Substitutions in a nanobody designed against ribosomal RNA large subunit methyltransferase H

Target, bacterial ribosomal RNA large subunit methyltransferase H: MAKIKIVVVGRTKEGFLRKGEAFYLERLKRYITAEWMEVKPSKIRKGSRESDIMAEEGRAIETGITKRDHVIAMDPSGKMYDSPGLAERINKLLSSTDRLVFITGGPLGLSRQAISSAHEVLSLSPLTFTHEMARLVLLEQLYRAFTIMRGEKYHK

Starting nanobody and first template, numbered sequentially along the chain: EVQLVESGGGLVQPGRSLTLSCAASGFSVGDYPVGWYRQAPGKQRELVAAIGIFGTDYADSVKGRFTISRDNAKNSIYLQMNSLRPEDTALYYCAIRVYDTSIRVGGEFYYYWGQGTQVTVSS

Co-folded model of the target and the binder:
């Protein structure tokens, strides 16, 4: 049975975003086994290089991934879809993969190693989102994709 | 300029060991997934071993006999091949996988390959 896992760096701090996450994660779980994993963010110290912070966070993300996973990195440079196209892509992946894993970065984004190691890179928009808002948009878009796969009236 | 140079291949008897080396320049081996691939005569190139976000992965035919490693300070990738068999005879390539973002609206995955080093296992 295919599964989805979503790996994020750090807990969402903004209360209304946490409520939105819970809302869409619950809805997503009506269609598929979905796991939400929060990895520890890197401590930012004076003099720390951004690359070191991203690398530490990338290693934390790796603990949530197995070699059988199909890994989708979230990054603005990735491929964009319209809603039916995203639904079609996810449906195809679920038919050939035991588990899809979406990885998202912290405030600085994903390391180059994490992006280069992914099977695919997905962009939600050419617009810039905070990393916490991006989580909510991802969950809503995944939910929307499943409603399209099932022919349900959420997507209009 | 990205350059990958393999070495350490040769003719060996079955049951013996070899260590392959790959010296990289133009890219840091620590920043990208790296691996060893091989191509036997008349066959397609196949993965032997890789290091990346998934940890270390090995082809089933080499598990327990081959070990991949990397040395970030020397910018090099290694393949320790133990208990060699005639079916391990092939041209061995190292490779680095890169996500190229020079395209503004999207990127593409791309491999850099070395020239290869021949391993022949024969009596």
């Amino acid at each position: 049975m295919a599964k989805i896992k979503i790996v994020v760096v750090g807990r969402t701090k903004e209360g209304f975003l946490r409520k939105g996450e819970a809302f869409y994660l619950e809805r997503l779980k009506r269609y598929i086994t979905a796991e939400w994993m929060e990895v520890k963010p890197s401590k930012i110290r004076k003099g720390s290089r951004e690359s070191d912070i991203m690398a530490e966070e990338g290693r934390a993300i790796e603990t949530g991934i197995t070699k059988r996973d199909h890994v989708i990195a979230m990054d603005p440079s990735g491929k964009m879809y319209d809603s039916p196209g995203l639904a079609e892509r996810i449906n195809k992946l679920l038919s050939s993969t035991d588990r899809l894993v979406f990885i998202t970065g912290g405030p600085l984004g994903l390391s180059r190693q994490a992006i280069s190691s992914a099977h695919e890179v997905l962009s939600l928009s050419p617009l810039t989102f905070t990393h916490e808002m991006a989580r909510l948009v991802l969950l809503e878009q995944l939910y929307r994709a499943f409603t399209i796969m099932r022919g349900e009236k959420y997507h209009k | 300029e990205v350059q990958l140079v393999e070495s350490g291949g040769g003719l060996v008897q079955p049951g013996r060991s070899l260590t392959l080396s790959c010296a990289a320049s133009g890219f840091s081996v620590g920043d990208y997934p790296v691996g060893w691939y091989r191509q036997a005569p008349g066959k397609q190139r196949e993965l032997v071993a890789a290091i990346g976000i998934f940890g270390t992965d090995y082809a089933d035919s080499v598990k327990g006999r081959f070990t991949i490693s990397r040395d970030n300070a020397k910018n090099s990738i290694y393949l320790q091949m133990n208990s060699l068999r005639p079916e391990d005879t092939a041209l061995y390539y190292c490779a680095i996988r890169v996500y190229d973002t020079s395209i503004r609206v999207g990127g593409e995955f791309y491999y850099y390959w070395g020239q290869g080093t021949q391993v022949t296992v024969s009596s």

All structures and binding outcomes described here are computational predictions, not measurements.

Variant 1. Tyr99Gln replaces a CDR3 tyrosine that lies against target Ile115 and Val121, hydrogen-bonds to the Ser77 backbone and bonds to Ser116 through its own backbone. Predicted affinity is far lower, and the template is retained. No reliable binding pose emerges, plausibly because glutamine cannot cover the hydrophobic patch as the ring does.

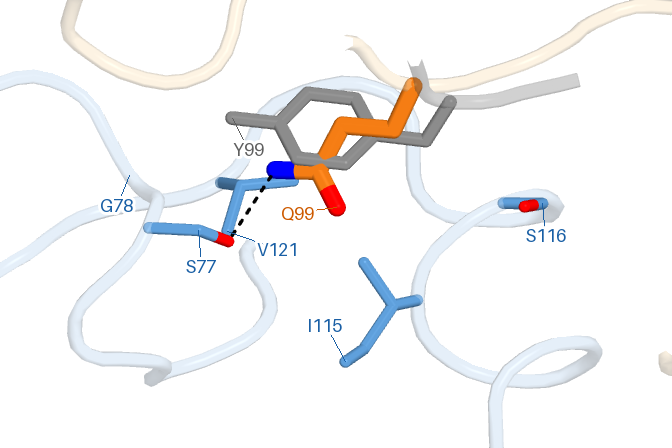
Tyr99Gln, with the old side chain in gray, the new one in orange, and target Ser77, Ile115, Ser116 and Val121 in blue. In every panel, a dashed line is a polar contact in that particular model; the text follows the consensus of the predictions, so the two can differ.

Variant 2. Tyr99Arg exchanges the same tyrosine, which bridges target Ser77 and the Ile115 and Val121 patch, for a long cationic residue. The variant has far lower predicted affinity and is set aside. The complex cannot be modelled with confidence. A charged guanidinium group is probably a poor partner for these aliphatic side chains.

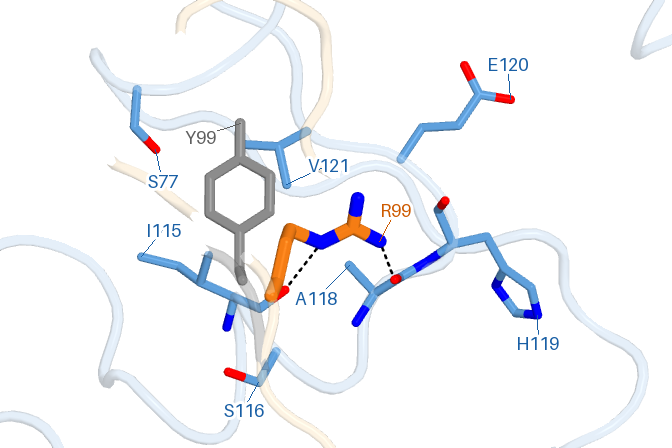
Tyr99Arg with target Ser77, Ile115, Ser116 and Val121.

Variant 3. Tyr32His/Thr101Leu alters a CDR1 residue resting on target Ser116 and a CDR3 residue resting on target Ser77. Predicted affinity is essentially unchanged, so the template stands. His32 contacts target Arg112 and hydrogen-bonds to Ser116, while Leu101 meets target Arg112 and Ile115. Elsewhere CDR3 gains contacts with target Ser77 and Met80, but binder Tyr99 loses its backbone bond to Ser116. The gains and losses may cancel.

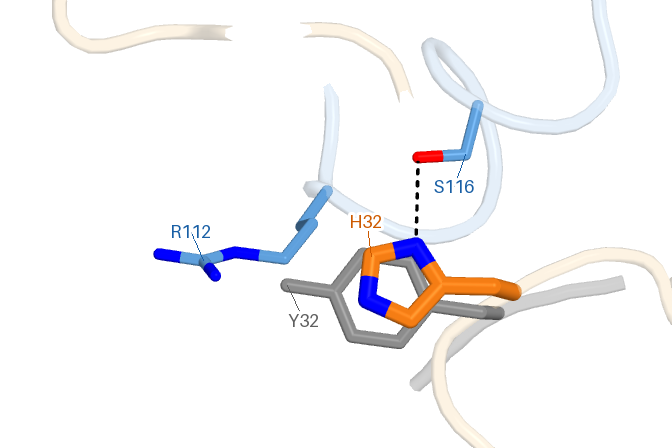
Tyr32His with target Arg112 and Ser116.

Variant 4. Thr56Ile changes a CDR2 residue that has no persistent contact with the target. Predicted affinity is higher, and this variant becomes the template. Ile56 only grazes target Lys67, but binder Tyr32, Thr101 and Val105 now reach target Arg112, Ile115 and Met80, respectively. The benefit may therefore be indirect, arising from how the loops settle on the surface.

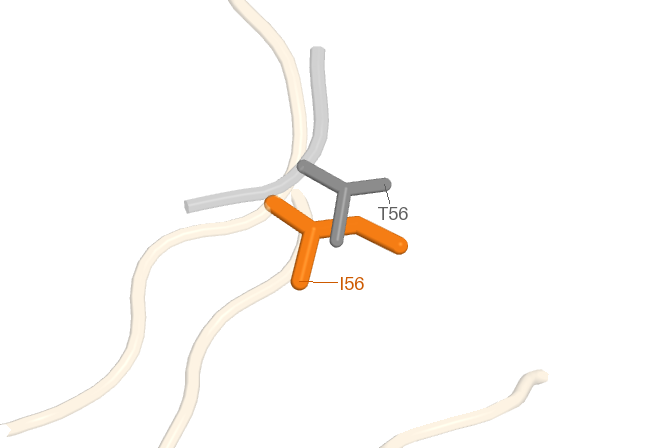
Thr56Ile, with no target residue near enough to be drawn.

Variant 5. Tyr99Lys replaces the ring lying against target Ser77, Ile115 and Val121 with a flexible chain ending in an amine. The result is lower predicted affinity, and Tyr99 stays. Lys99 keeps the same partners, including the hydrogen bonds to target Ser77 and Ser116, so the contacts alone do not explain the decline. A rigid ring may fill the site better than a mobile, charged chain.

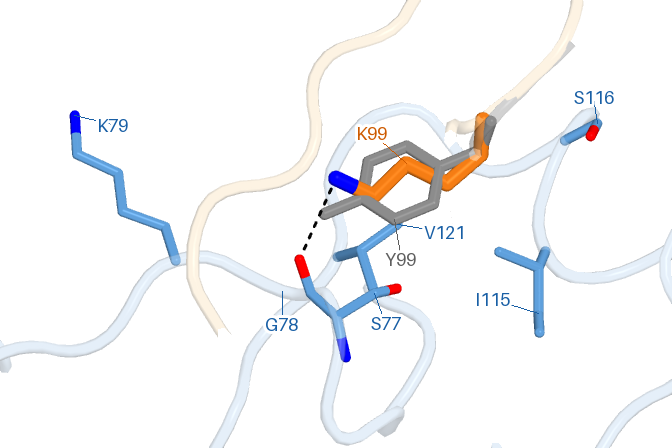
Tyr99Lys with target Ser77, Ile115, Ser116 and Val121.

Variant 6. Arg97Leu substitutes a CDR3 arginine that hydrogen-bonds to the backbone of target Ser116 and Ala118. Predicted affinity is lower than that of the template, which is kept. Leu97 makes only marginal contact with Ser116. The target's backbone carbonyls here probably call for a long hydrogen-bond donor, a role leucine cannot fill.

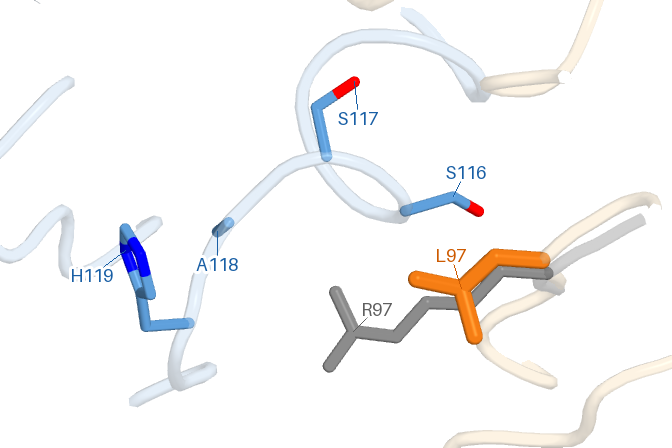
Arg97Leu with target Ser116, Ser117, Ala118 and His119.

Variant 7. Phe109Pro replaces a CDR3 phenylalanine that spans target Ser116, Ala118, His119, Glu120 and Val121. This gives far lower predicted affinity and is not carried forward. No dependable pose is obtained. Proline probably both removes a broad packing surface and distorts the binder's backbone.

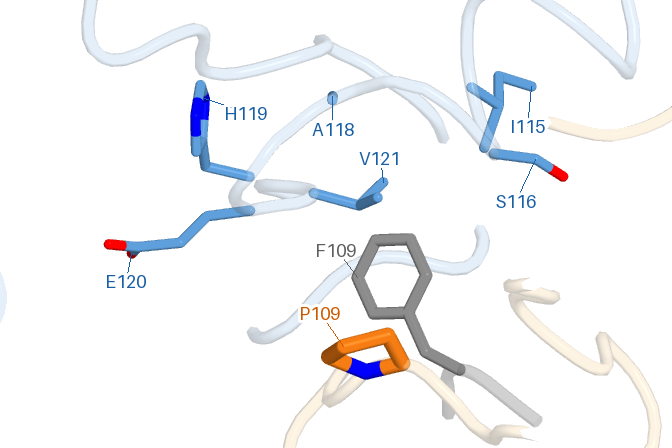
Phe109Pro with target Ser116, Ala118, His119, Glu120 and Val121.

Variant 8. Ile53Leu changes a CDR2 residue that touches target Gly58, Glu62, Ala114 and Ser117, and bonds to Ser117 through its backbone. With higher predicted affinity, the variant takes over as the template. Leu53 keeps that bond and sits against target Gly58, Gln113 and Ala114, while binder Phe54 gains contact with target Glu62 and Ile103. Moving the side-chain branch outward may let both residues fit more closely against the target's helices.

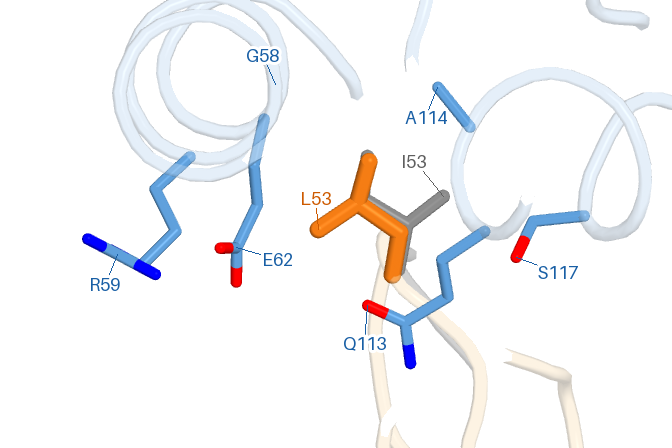
Ile53Leu with target Gly58, Glu62, Gln113, Ala114 and Ser117.

Variant 9. Val105Gly removes a CDR3 side chain that leans on target Met80. Predicted affinity is lower, and the template is unchanged. Gly105 has no lasting contact, binder Leu53 leaves target Gly58 and Gln113, and binder Phe54 leaves target Glu62. In this background, losing the valine appears to loosen the fit as far away as CDR2.

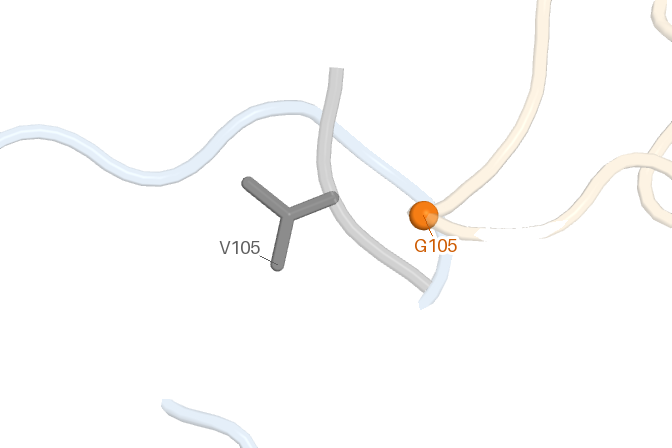
Val105Gly, with the previous binder superimposed on the new pose and no target residue close enough to show.

Variant 10. Gly30Thr/Val105Gly combines a CDR1 substitution, at a glycine that brushes target Gln113, with removal of the valine on target Met80. Together they yield higher predicted affinity, and both enter the template. Gly105 now forms a backbone-to-backbone hydrogen bond with target Pro76, while binder Arg104 contacts Pro76 and hydrogen-bonds to target Thr128. Glycine's flexibility may permit this arrangement. Only Thr30 distinguishes this variant from variant 9, yet it too merely brushes Gln113, so its contacts do not explain the reversal.

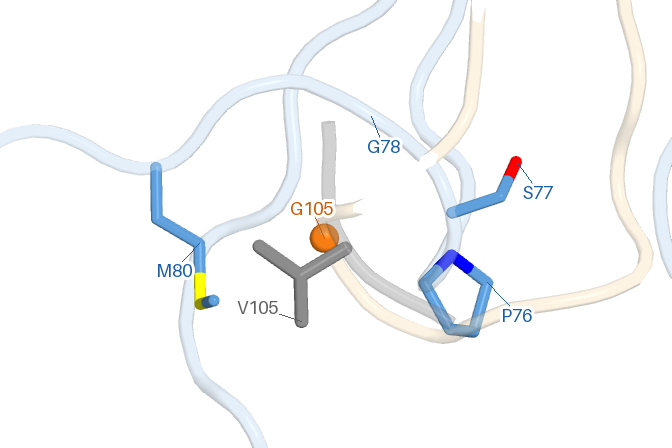
Val105Gly with target Pro76, Ser77, Gly78 and Met80.

Variant 11. Pro33Tyr/Arg97Lys alters a CDR1 proline lying on target Ser116 and Ser117, and the arginine bonded to the backbone of target Ser116 and Ala118. Predicted affinity is higher, making this the new template. Tyr33 covers both serines, Tyr33 and Lys97 each bond to Ser116 through their own backbone, and the lysine side chain keeps the Ala118 bond. Binder Tyr32 also meets Ser116, while binder Tyr99 gains contact with target Gly78 and loses its Ser116 bond. Replacing proline frees a backbone amide, which may help, but neither substitution is tested alone.

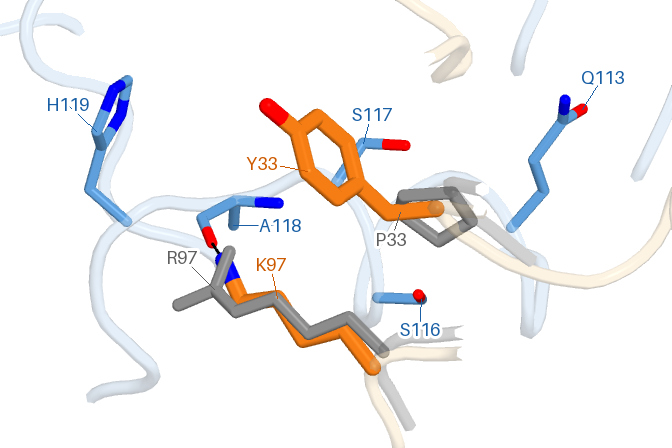
Pro33Tyr/Arg97Lys with target Gln113, Ser116, Ser117, Ala118 and His119.

Variant 12. Leu53His/Ile103Thr changes the leucine set against target Gly58, Glu62, Gln113 and Ala114, along with a CDR3 isoleucine that skims target Ser77. The pair lowers predicted affinity and is not adopted. His53 gains a hydrogen bond to the Gly58 backbone and contact with target Arg59 but leaves Glu62, and Thr103 remains peripheral. Binder Thr30 and Asp31 lose their backbone bonds to Gln113, although Asp31 gains a side-chain bond to it, and binder Tyr33 no longer packs against target Ser116. The polar ring may unsettle CDR1, though a contribution from Thr103 cannot be excluded.

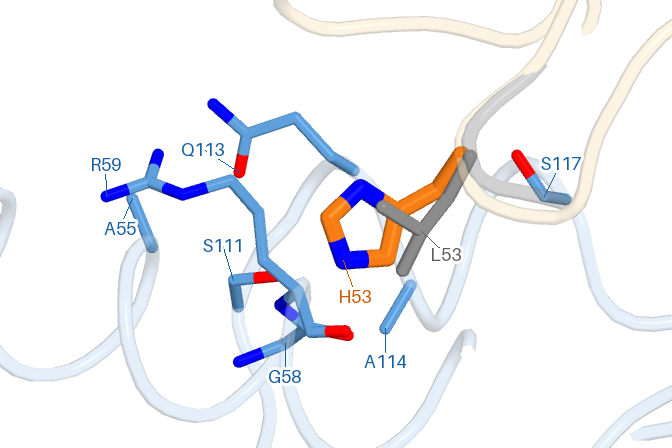
Leu53His with target Gly58, Arg59, Gln113, Ala114 and Ser117.

Variant 13. Tyr33Ile puts a branched aliphatic residue in place of the tyrosine covering target Ser116 and Ser117. Predicted affinity is far lower, so Tyr33 is retained. Ile33 preserves both contacts and the backbone bond to Ser116, while binder Thr101 gains target Ser77 and binder Tyr99 loses target Gly78. These small shifts do not account for so large an effect. Branching close to the backbone may be poorly accommodated here.

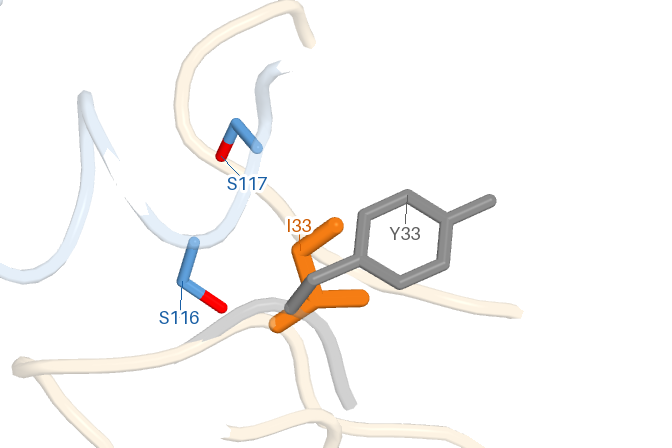
Tyr33Ile with target Ser116 and Ser117.

Variant 14. Asp57Glu/Tyr99Thr alters a CDR2 aspartate in glancing contact with target Lys67, and the tyrosine that engages target Ser77, Gly78, Ile115 and Val121. Predicted affinity comes out lower, leaving the template in place. Glu57 has no stable partner, and Thr99 scarcely reaches Ser77 and Ile115 and lacks the Ser77 hydrogen bond. Binder Phe109 trades target His119 for Ala118. Threonine is probably too short for the site, although the substitutions are not separated.

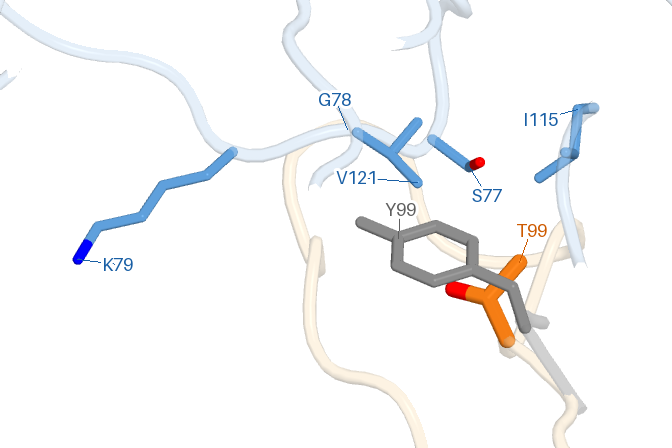
Tyr99Thr with target Ser77, Gly78, Ile115 and Val121.

Variant 15. Ile103Asn places a polar amide at the binder position that lightly touches target Ser77. There is no appreciable change in predicted affinity, and the template is kept. Asn103 is just as loosely associated with Ser77, suggesting that hydrophobicity here contributes little.

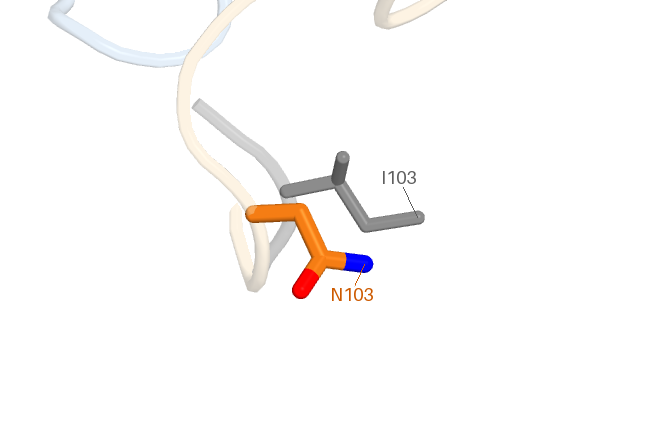
Binder substitution Ile103Asn, with no target residue near enough to be drawn.

Variant 16. Ile103Arg replaces the same binder isoleucine, at the fringe of target Ser77, with a long, positively charged residue. Predicted affinity stays about level, and the substitution is not taken up. Arg103 hardly touches Ser77, although binder Thr101 gains contact with it. The side chain at position 103 probably faces mostly solvent.

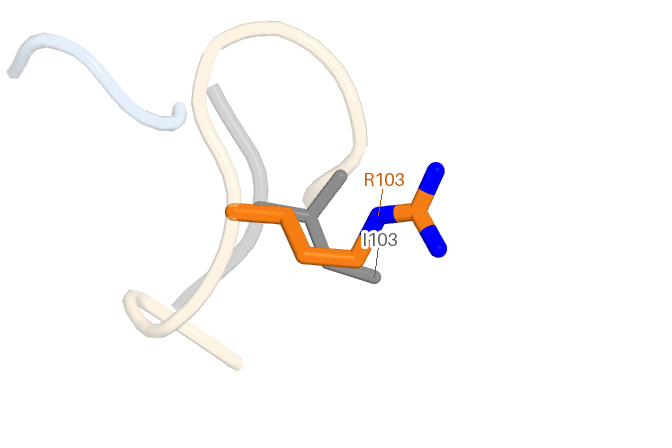
Binder substitution Ile103Arg, with no target residue close enough to show.

Variant 17. Asp31Gly/Thr101Leu changes a CDR1 aspartate that forms a salt bridge with target Arg112 and a backbone-to-backbone bond with Gln113, and a threonine that grazes target Asp75, Ser77 and Ile115. Predicted affinity is comparable to that of the template, which stands. Gly31 only skims target Gln113 and Ser117, while Leu101 settles against Arg112. Binder Thr30 and Leu53 lose their interactions with Gln113 as binder Tyr32 gains one, and binder Tyr33 loses its packing against target Ser116. The new packing may offset the lost polar interactions, or the salt bridge may contribute little.

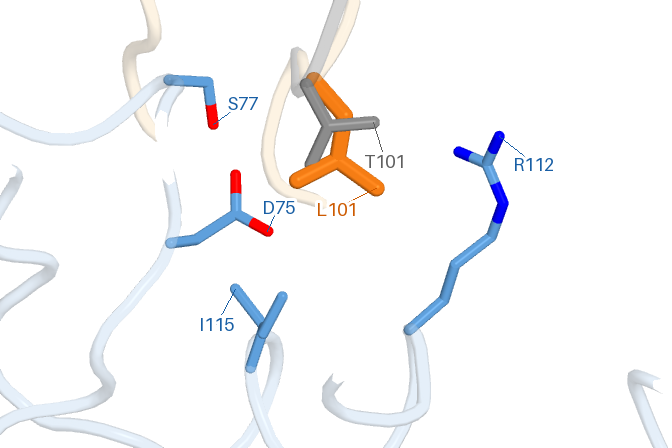
Thr101Leu with target Asp75, Ser77, Arg112 and Ile115.

The best design overall is variant 11, which carries Gly30Thr/Pro33Tyr/Ile53Leu/Thr56Ile/Arg97Lys/Val105Gly. Its predicted affinity is far higher than that of the starting nanobody, and its interface is modelled with confidence.

Final sequence: EVQLVESGGGLVQPGRSLTLSCAASGFSVTDYYVGWYRQAPGKQRELVAAIGLFGIDYADSVKGRFTISRDNAKNSIYLQMNSLRPEDTALYYCAIKVYDTSIRGGGEFYYYWGQGTQVTVSS

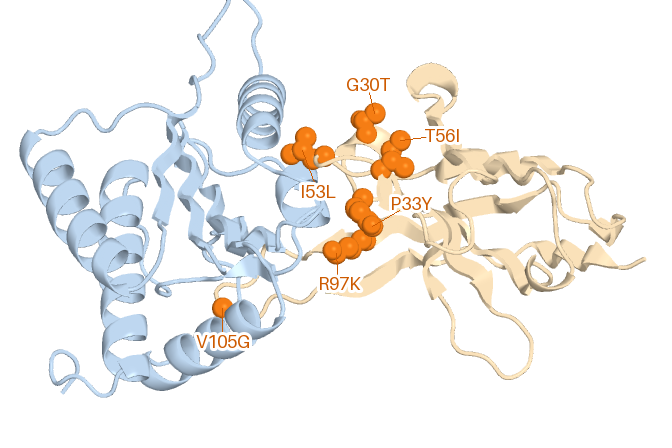
The final complex, with the target in pale blue, the binder in pale orange and the side chains that differ from the start as orange spheres.

The predictions favor a binder that surrounds the target helix from Arg112 to Ser117 with aromatic and aliphatic side chains and hydrogen-bonds to the nearby backbone. In CDR3, position 99 is best served by tyrosine, whose ring covers target Ile115 and Val121 while its hydroxyl reaches the Ser77 backbone. Binder position 109 favors phenylalanine against target His119 to Val121, and position 97 favors a long donor, lysine or arginine, for the backbone of target Ala118.

In CDR1, the preferred arrangement has Tyr33, introduced together with Lys97, over target Ser116 and Ser117. In CDR2, Leu53 fits between the target's helices, and the unvaried Phe54 covers target Ile65, Val71 and Ile103. Binder Ile56 appears to help indirectly. Binder Gly105 is favored only alongside Thr30, a combination in which CDR3 reaches target Pro76 and Thr128.

The predictions argue against glutamine, arginine or lysine at binder position 99, proline at 109, leucine at 97 and isoleucine at 33. Threonine at 99 and histidine at 53 also look unfavorable, although each appears only in a pair. Binder position 103 tolerates quite different side chains, and the paired substitutions at 31, 32 and 101 rearrange contacts without raising predicted affinity.